Designing a minibinder against a Myzomyia TFIIS N-terminal domain-containing protein

Let's begin with the surface the binder covers. On this TFIIS N-terminal domain-containing protein from Myzomyia, helices and loops present a patch of hydrophobic side chains bordered by lysines and arginines. A 71-residue minibinder lays two helices across it. All the structures and outcomes here are computed predictions, and none has been checked by experiment.

The target sequence, possibly one domain of the protein, is: MATYDPMMTDFDVIREIKKRKRPWWKGHHSPMICEHLAKSLLVRMEQAAHEDEQLREKGKMVIKKLLLLKEFVEALHKTYLHRELLENGLLRVIGLWIKPAGNCILAFSVIRKRLLGSLLAVAGIEVKHLKQCELPKILMKLRVHKNETRHNRRLANELVNRWVRMVYNIPTRVKREQPRQSDL

The starting binder, our initial lead, is: DDDDDDDDDDDEQERVEDALEELLFRLAKRIDESGDSKKVYKALEMAMKILESDDQKAKAKFLKKIKKKMQ

Predicted complex (target, then binder):
């Protein structure tokens, strides 16, 4: 026999379910909230890229990505979003923002600068993410493109070199990171 | 050392580029809020072109020129 009123137990269960649905106070957002935030952001950023392409085709000034760039960069600095952003297509959307459009016209150099710089700080990029998008190929082209800035070439080179080592399983920590056994 | 002088130029270059990026954002906002004006549209096009170049003296010169016009 339960030691408490069954009705009180039911209320406790209902209260715990409601807490679970709104748990933001437990430090960061729940995984479900982070997934929603990441998906919502990436939809908006992808839409901005599509709107800019339509403006470009009509010969109009492309401003939609410029208006959202700060928000995109701010989201990329939120470490708790990195996993959900990557799982929901972050690298694909960044590729849409920075790929050449039309007659090999590069996107605004500021967009490439800020997004490539933020990518260097994104944790958890894996080979599966790189294989699911065109971003590595886009960076390979940008690092040798005549109209790319010197700074953006350095950023693209750093990312490509890091990702090449990851894809080919090149060890960087065998003797460099291991302390000497005799010194311990 | 001559390398120390290069480091000072890179810091100044970064500050000029950051100011041009903020200008781009403000010009884009003006177009979005008030619609296109010839001067704002042209200023945005010129800022984009200058940022894509490696000519750091032109970047600084352009920033000073456009700040005076936008007053």
């Amino acid at each position: 026999m339960a030691t408490y009123d069954p009705m009180m137990t039911d209320f406790d269960v209902i209260r715990e379910i409601k807490k679970r649905k709104r748990p933001w106070w437990k430090g960061h957002h729940s995984p479900m909230i982070c997934e929603h935030l990441a998906k919502s952001l990436l939809v908006r950023m992808e839409q901005a890229a599509h709107e800019d392409e339509q403006l470009r085709e009509k010969g109009k000034m492309v401003i939609k990505k410029l208006l959202l760039l700060k928000e995109f960069v701010e989201a990329l600095h939120k470490t708790y979003l990195h996993r959900e952003l990557l799982e929901n297509g972050l690298l694909r959307v960044i590729g849409l923002w920075i790929k050449p459009a039309g007659n090999c016209i590069l996107a605004f150099s500021v967009i490439r600068k800020r997004l490539l710089g933020s990518l260097l700080a994104v944790a958890g990029i894996e080979v599966k993410h790189l294989k699911q998008c065109e971003l590595p190929k886009i960076l390979m082209k940008l690092r040798v493109h005549k109209n790319e800035t010197r700074h953006n070439r350095r950023l693209a080179n750093e990312l490509v070199n890091r990702w090449v080592r990851m894809v080919y399983n090149i060890p960087t920590r065998v003797k460099r990171e291991q302390p000497r056994q005799s010194d311990l | 050392d001559d390398d120390d002088d290069d480091d000072d130029d890179d810091d100044e270059q970064e500050r000029v580029e950051d100011a041009l990026e903020e200008l781009l954002f403000r010009l884009a906002k003006r177009i979005d809020e008030s619609g296109d004006s010839k001067k704002v549209y042209k200023a945005l096009e010129m800022a984009m072109k200058i940022l894509e170049s490696d000519d750091q003296k032109a970047k600084a010169k352009f920033l000073k020129k456009i700040k005076k016009k936008m007053q």

The first candidate is Leu24Glu + Lys29Arg, both in the binder's first helix. Leu24 rests on target Val110, and Lys29 on target Leu67. I'd flag this pair as probably tighter than the current lead, so it is carried forward. Glu24 now lies against target Phe108, as does binder Leu44, while Arg29 only grazes Leu67. Extra packing around Phe108 may help, but we can't separate the two mutations.

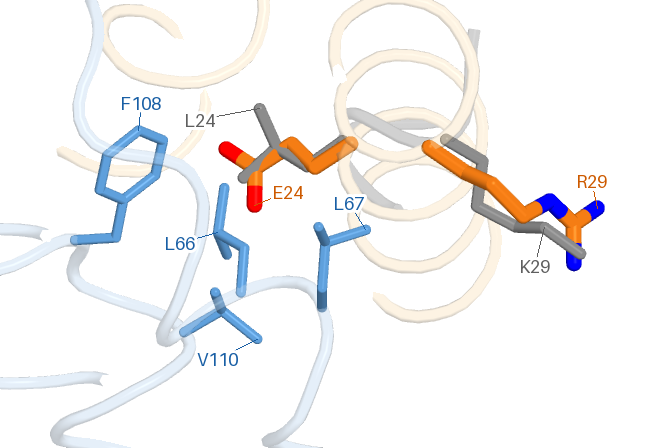
Leu24Glu + Lys29Arg near target Leu66, Leu67, Phe108 and Val110, with old side chains gray, new ones orange and target residues blue. Only one of the repeated predictions is pictured each time, with dashes for its possible hydrogen bonds; a bond that most other predictions lack is treated as absent in the text.

Next is Leu44Ile, in the second helix, where the leucine sits against target Met61 and Phe108. The way I see it, this is a large predicted loss for binding. The model can no longer place the binder reliably. Isoleucine is just as hydrophobic but branches closer to the backbone, so shape probably matters here.

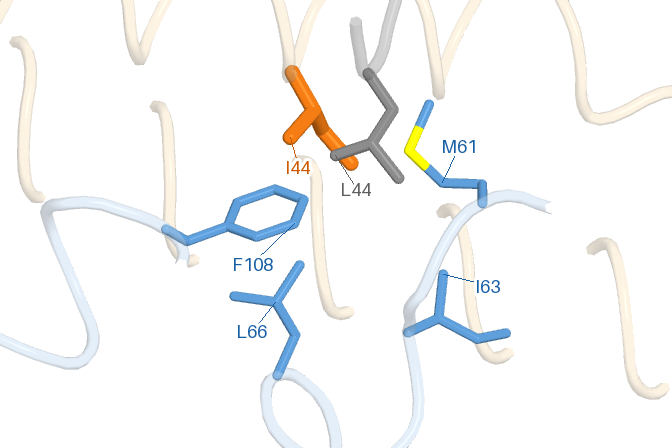
Leu44Ile overlaid on the lead's pose, with target Met61, Ile63, Leu66 and Phe108.

Now take Glu17Gln + Asp32Val, in the first helix. Glu17 forms a salt bridge with target Lys113, while Asp32 forms one with Lys64 and leans on Leu67. Basically, the pair pushes predicted binding sharply downward. No dependable complex emerges. Both mutations remove a negative charge facing a lysine, and either or both could be responsible.

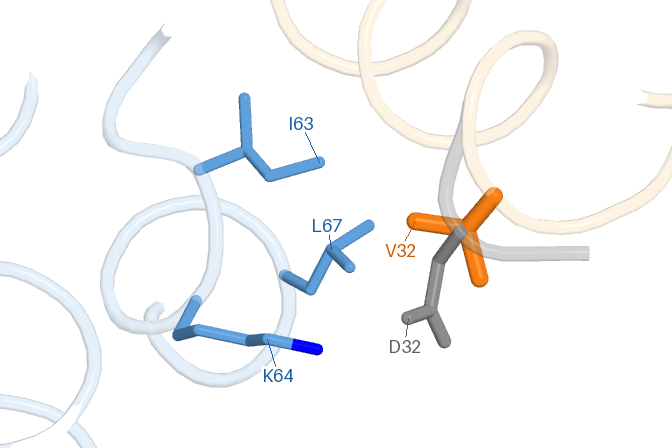
Asp32Val beside target Ile63, Lys64 and Leu67.

Then comes Ala28Gly + Leu44Tyr + Glu52Ala. Ala28 nestles among target Ile63, Leu66 and Leu67, Leu44 meets Met61 and Phe108, and Glu52, in the second helix, brushes Ala107, Ser109 and Thr149. Grafting these onto the current lead is predicted to loosen its grip greatly. The binder's position becomes uncertain. Glycine may destabilize the helix and tyrosine may crowd the interface, though neither is tested alone.

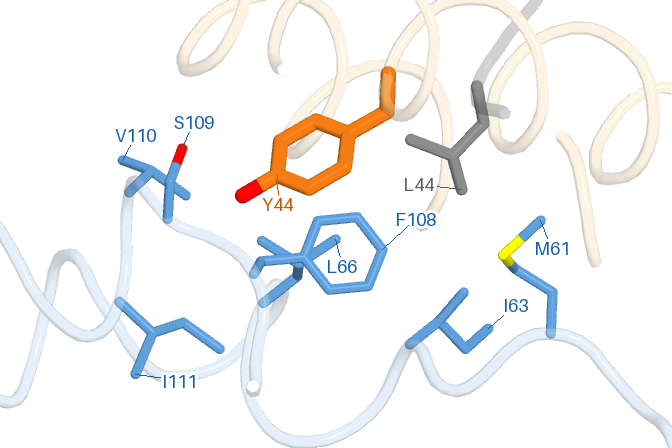
Leu44Tyr overlaid on the lead's pose, with nearby target residues including Met61, Ile63, Leu66 and Phe108.

Consider Tyr41Asn, which replaces a second-helix ring lying against target Met61. With this mutation, predicted binding improves, and we have a new lead. Asn41 still touches Met61, and binder Ile31 now reaches it too. My inference is that the smaller side chain lets the binder settle more closely around the methionine.

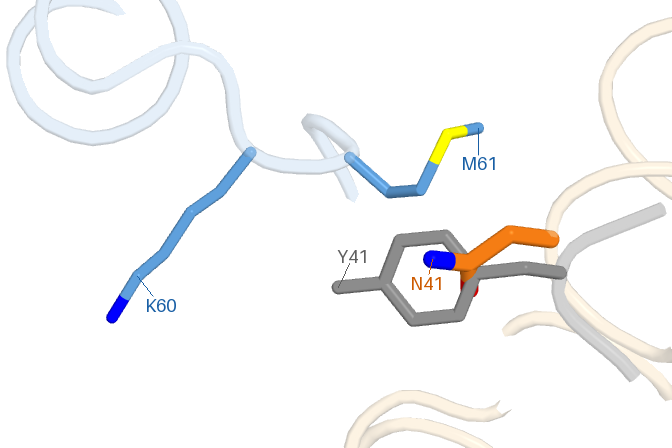
Tyr41Asn beside target Lys60 and Met61.

We move to Met48Gln + Asp54Leu. Met48, in the second helix, presses on target Phe108, and Asp54, in a loop, skims Thr149 and Arg150. Our model estimates that the pair greatly diminishes binding. It offers no trustworthy arrangement to inspect. Glutamine may suit the space by Phe108 poorly, or leucine may be unwelcome beside an arginine.

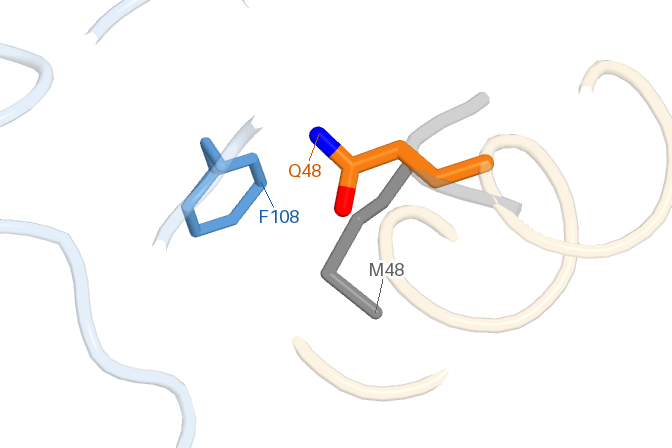
Met48Gln overlaid on the lead's pose, next to target Phe108.

In Ala28Ile + Leu51Gln, we return to the alanine tucked against target Ile63, Leu66 and Leu67, and change a second-helix leucine that has only glancing contact with Ser109 and Thr149. I'd flag this as probably far looser than the current lead. The model finds no convincing fit. Isoleucine may be too large for the alanine's space, although Gln51 could share the blame.

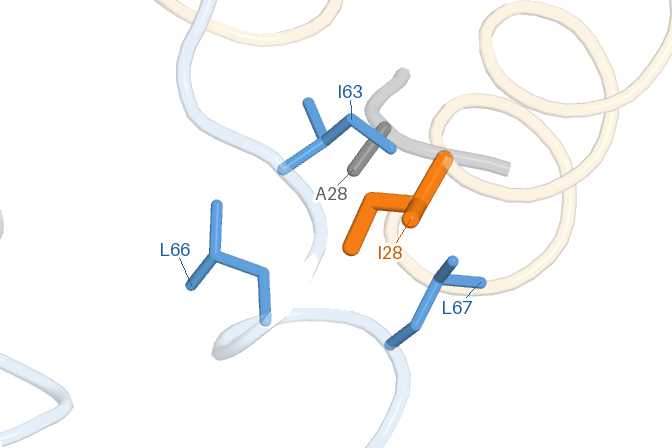
Ala28Ile among target Ile63, Leu66 and Leu67.

Next, Phe25Glu + Glu52Thr. Phe25, in the first helix, lies on target Leu67, and Glu52 still just brushes Ala107, Ser109 and Thr149. As I read the prediction, this is a heavy loss for binding. There is no reliable complex to examine. Putting a charge where a ring covered hydrophobic surface is a plausible cause, but threonine is also a poor helix former.

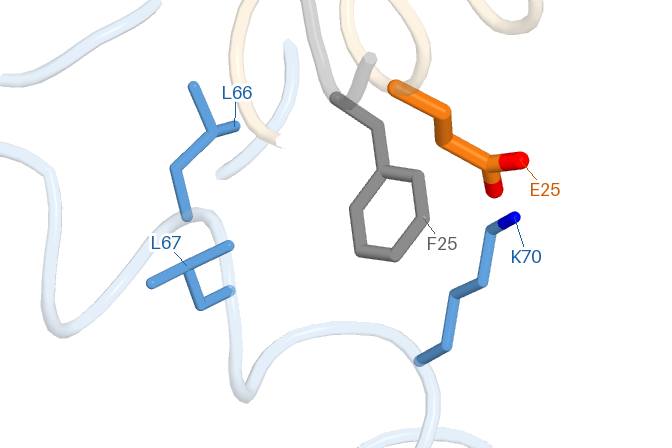
Phe25Glu overlaid on the lead's pose, with target Leu66, Leu67 and Lys70.

Glu21Gln + Glu22Tyr changes two neighbors in the first helix. Glu21 rests on target Val110 and forms salt bridges with Lys113 and Arg114, while Glu22 pairs with Lys70. Basically, these mutations send computed binding steeply downward. The binder's placement is left unresolved. Neither replacement is charged, so lost attraction to the target's basic rim is a likely explanation.

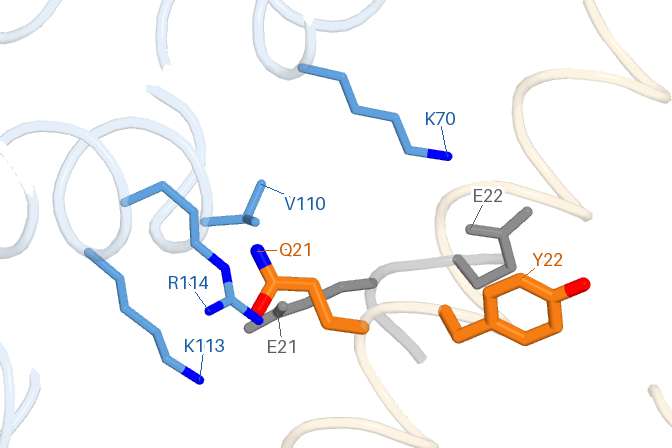
Glu21Gln + Glu22Tyr overlaid on the lead's pose, with target Lys70, Val110, Lys113 and Arg114.

Now Met48Asn + Glu52Asp, changing the methionine on target Phe108 and the glutamate that skims Ala107, Ser109 and Thr149. Grafting them onto the current lead improves its predicted grip, and both are kept. Asn48 stays against Phe108 and adds a hydrogen bond to the backbone of Ser109, while Asp52 forms a salt bridge with Arg112. Binder Phe25 shifts from Leu67 onto Leu69, Val110 and Arg114; binder Ala28 also leaves Leu67, and Asp18 loses its bridge to Arg114. The shorter side chains may place their polar groups just where this part of the target can use them.

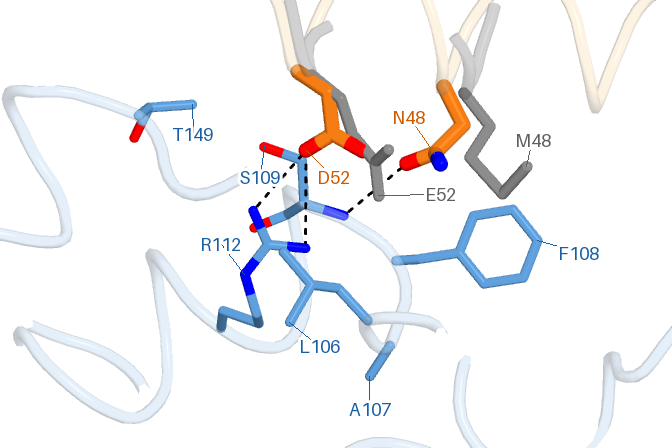
Met48Asn + Glu52Asp with nearby target residues including Phe108, Ser109, Arg112 and Thr149.

Asn41Arg + Asn48Tyr revisits the asparagine on target Met61 and the one that touches Phe108 and bonds to Ser109. With this pair, modelled binding weakens, so the lead stands. Arg41 keeps Met61, and Tyr48 keeps Phe108 but bonds to the backbone of Leu106 instead. Binder Phe25 slides back to Leu67, away from Leu69, Lys70 and Val110. The added bulk perhaps undoes the previous seating.

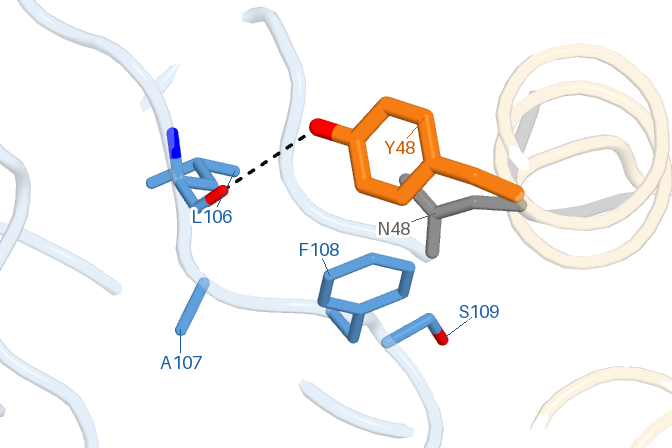
Asn48Tyr beside target Leu106, Ala107, Phe108 and Ser109.

Then we have Glu17Gln + Asp52Ala, at residues that form salt bridges with target Lys113 and Arg112, respectively. Our model estimates essentially no change in binding, and neither mutation is kept. Both bridges disappear, leaving only faint contacts, while binder Phe25 picks up Leu66. These bridges seem dispensable here. That points toward Asp32Val in the earlier loss and Asn48 in the earlier gain, without proving either.

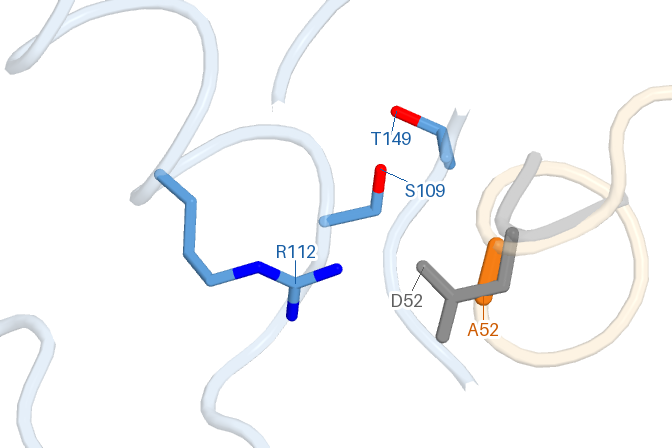
Asp52Ala near target Ser109, Arg112 and Thr149.

Next is Leu23Ile + Glu24Met + Asp54Glu. Leu23, in the first helix, has no lasting target contact, Glu24 by now only grazes Phe108 and Val110, and Asp54 leans on Arg150 and hydrogen-bonds to its backbone. I'd flag this trio as probably tighter, and it becomes the current lead. Met24 settles on Phe108, Glu54 keeps the backbone bond but not the packing, and Ile23 stays clear of the target. Binder Asp32 also gains contact with Ile63, and Asp52 with Thr149. Methionine against an aromatic ring is an appealing explanation, but no variant isolates it.

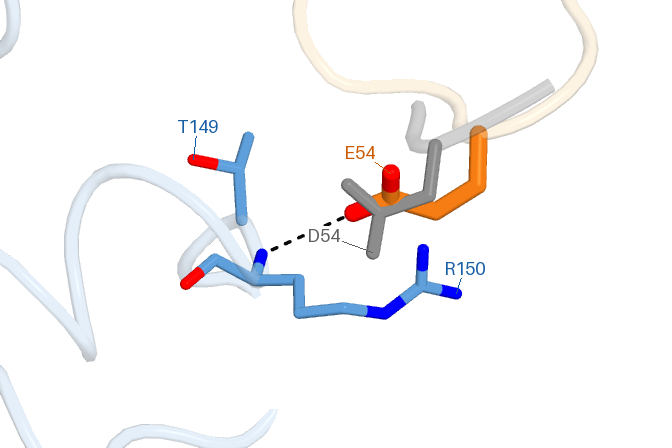
Asp54Glu beside target Thr149 and Arg150.

Take Phe25Ser + Leu51Phe. Phe25 spans target Leu69, Lys70, Val110 and Arg114, whereas Leu51 hardly reaches Ser109 and Thr149. The way I see it, this is a predicted loss for binding, and we set it aside. Ser25 makes only slight contact with Leu66 and Leu67, and Phe51 lands on Val110 and Lys113. Binder Asp18 regains Arg114, but Glu21 loses its bridge to Lys113 and Glu22 its bridge to Lys70. A ring at 51 apparently cannot replace the one at 25.

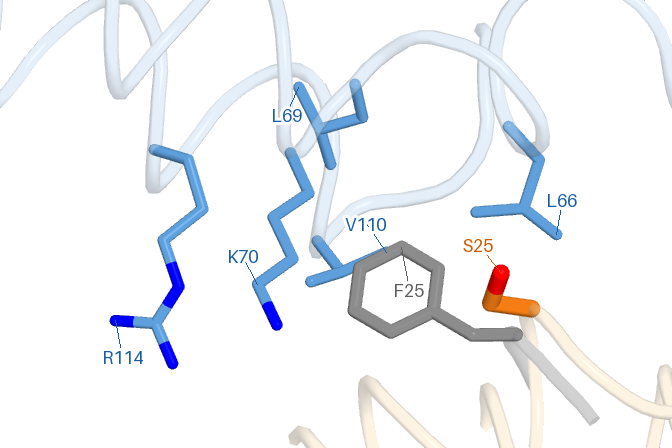
Phe25Ser with target Leu66, Leu69, Lys70, Val110 and Arg114.

Now Glu17Ile + Arg26Glu + Met46Gln. Glu17 pairs with target Lys113, while Arg26 and Met46, one on each helix, have no persistent target contact. Basically, this moves predicted binding nowhere, and the lead is unchanged. Ile17 only brushes Lys113, and the other two still make no steady contact. Binder Met24 gains Leu66 as Arg29 leaves Leu67. Again, the charge at 17 looks optional.

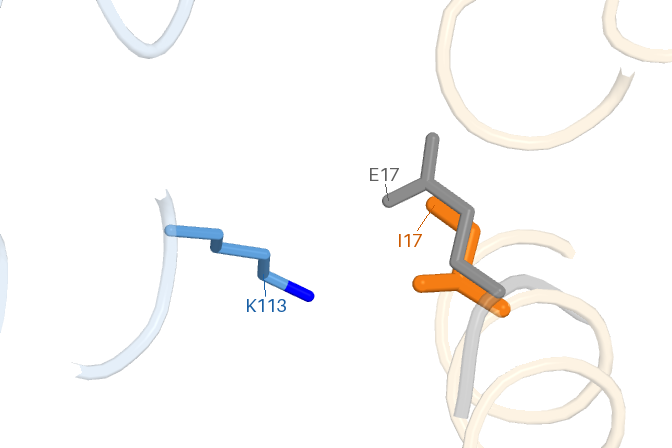
Glu17Ile next to target Lys113.

The best design overall is therefore the lead that emerged from Leu23Ile + Glu24Met + Asp54Glu, which also carries Lys29Arg, Tyr41Asn, Met48Asn and Glu52Asp. It is predicted to bind far better than the start, with a confidently modelled interface.

Its sequence is: DDDDDDDDDDDEQERVEDALEEIMFRLARRIDESGDSKKVNKALEMANKILDSEDQKAKAKFLKKIKKKMQ

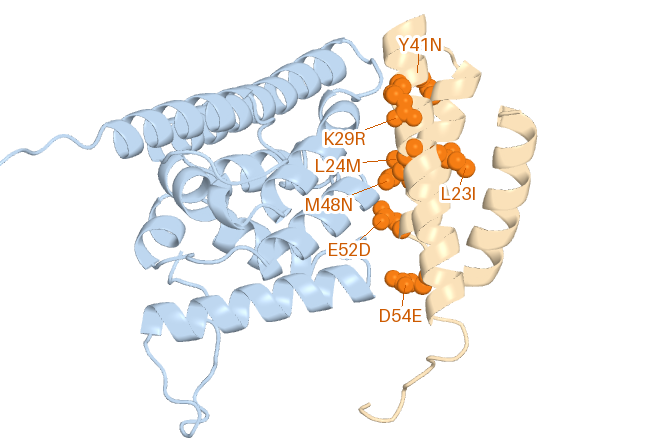
The final complex, with the target pale blue, the binder pale orange and side chains that differ from the start as orange spheres.

So what does this target want? The predictions favor a closely fitted hydrophobic center: phenylalanine at binder position 25 over target Leu69 and Val110, a small alanine at 28 against Ile63 and Leu66, and leucine at 44 with Ile31 around Met61. They favor compact asparagines at 41, by Met61, and at 48, within reach of the Ser109 backbone, and probably methionine at 24 on Phe108. Around that center, they favor acids at 21, 22 and 32, facing target Lys113 and Arg114, Lys70 and Lys64, respectively. The salt bridges from 17 and 52 appear to matter less.

The predictions argue against isoleucine at 44, and, less directly because the mutations came in groups, against resizing 28, removing the ring at 25, adding bulk at 41 and 48, or neutralizing the acids at 21, 22 and 32.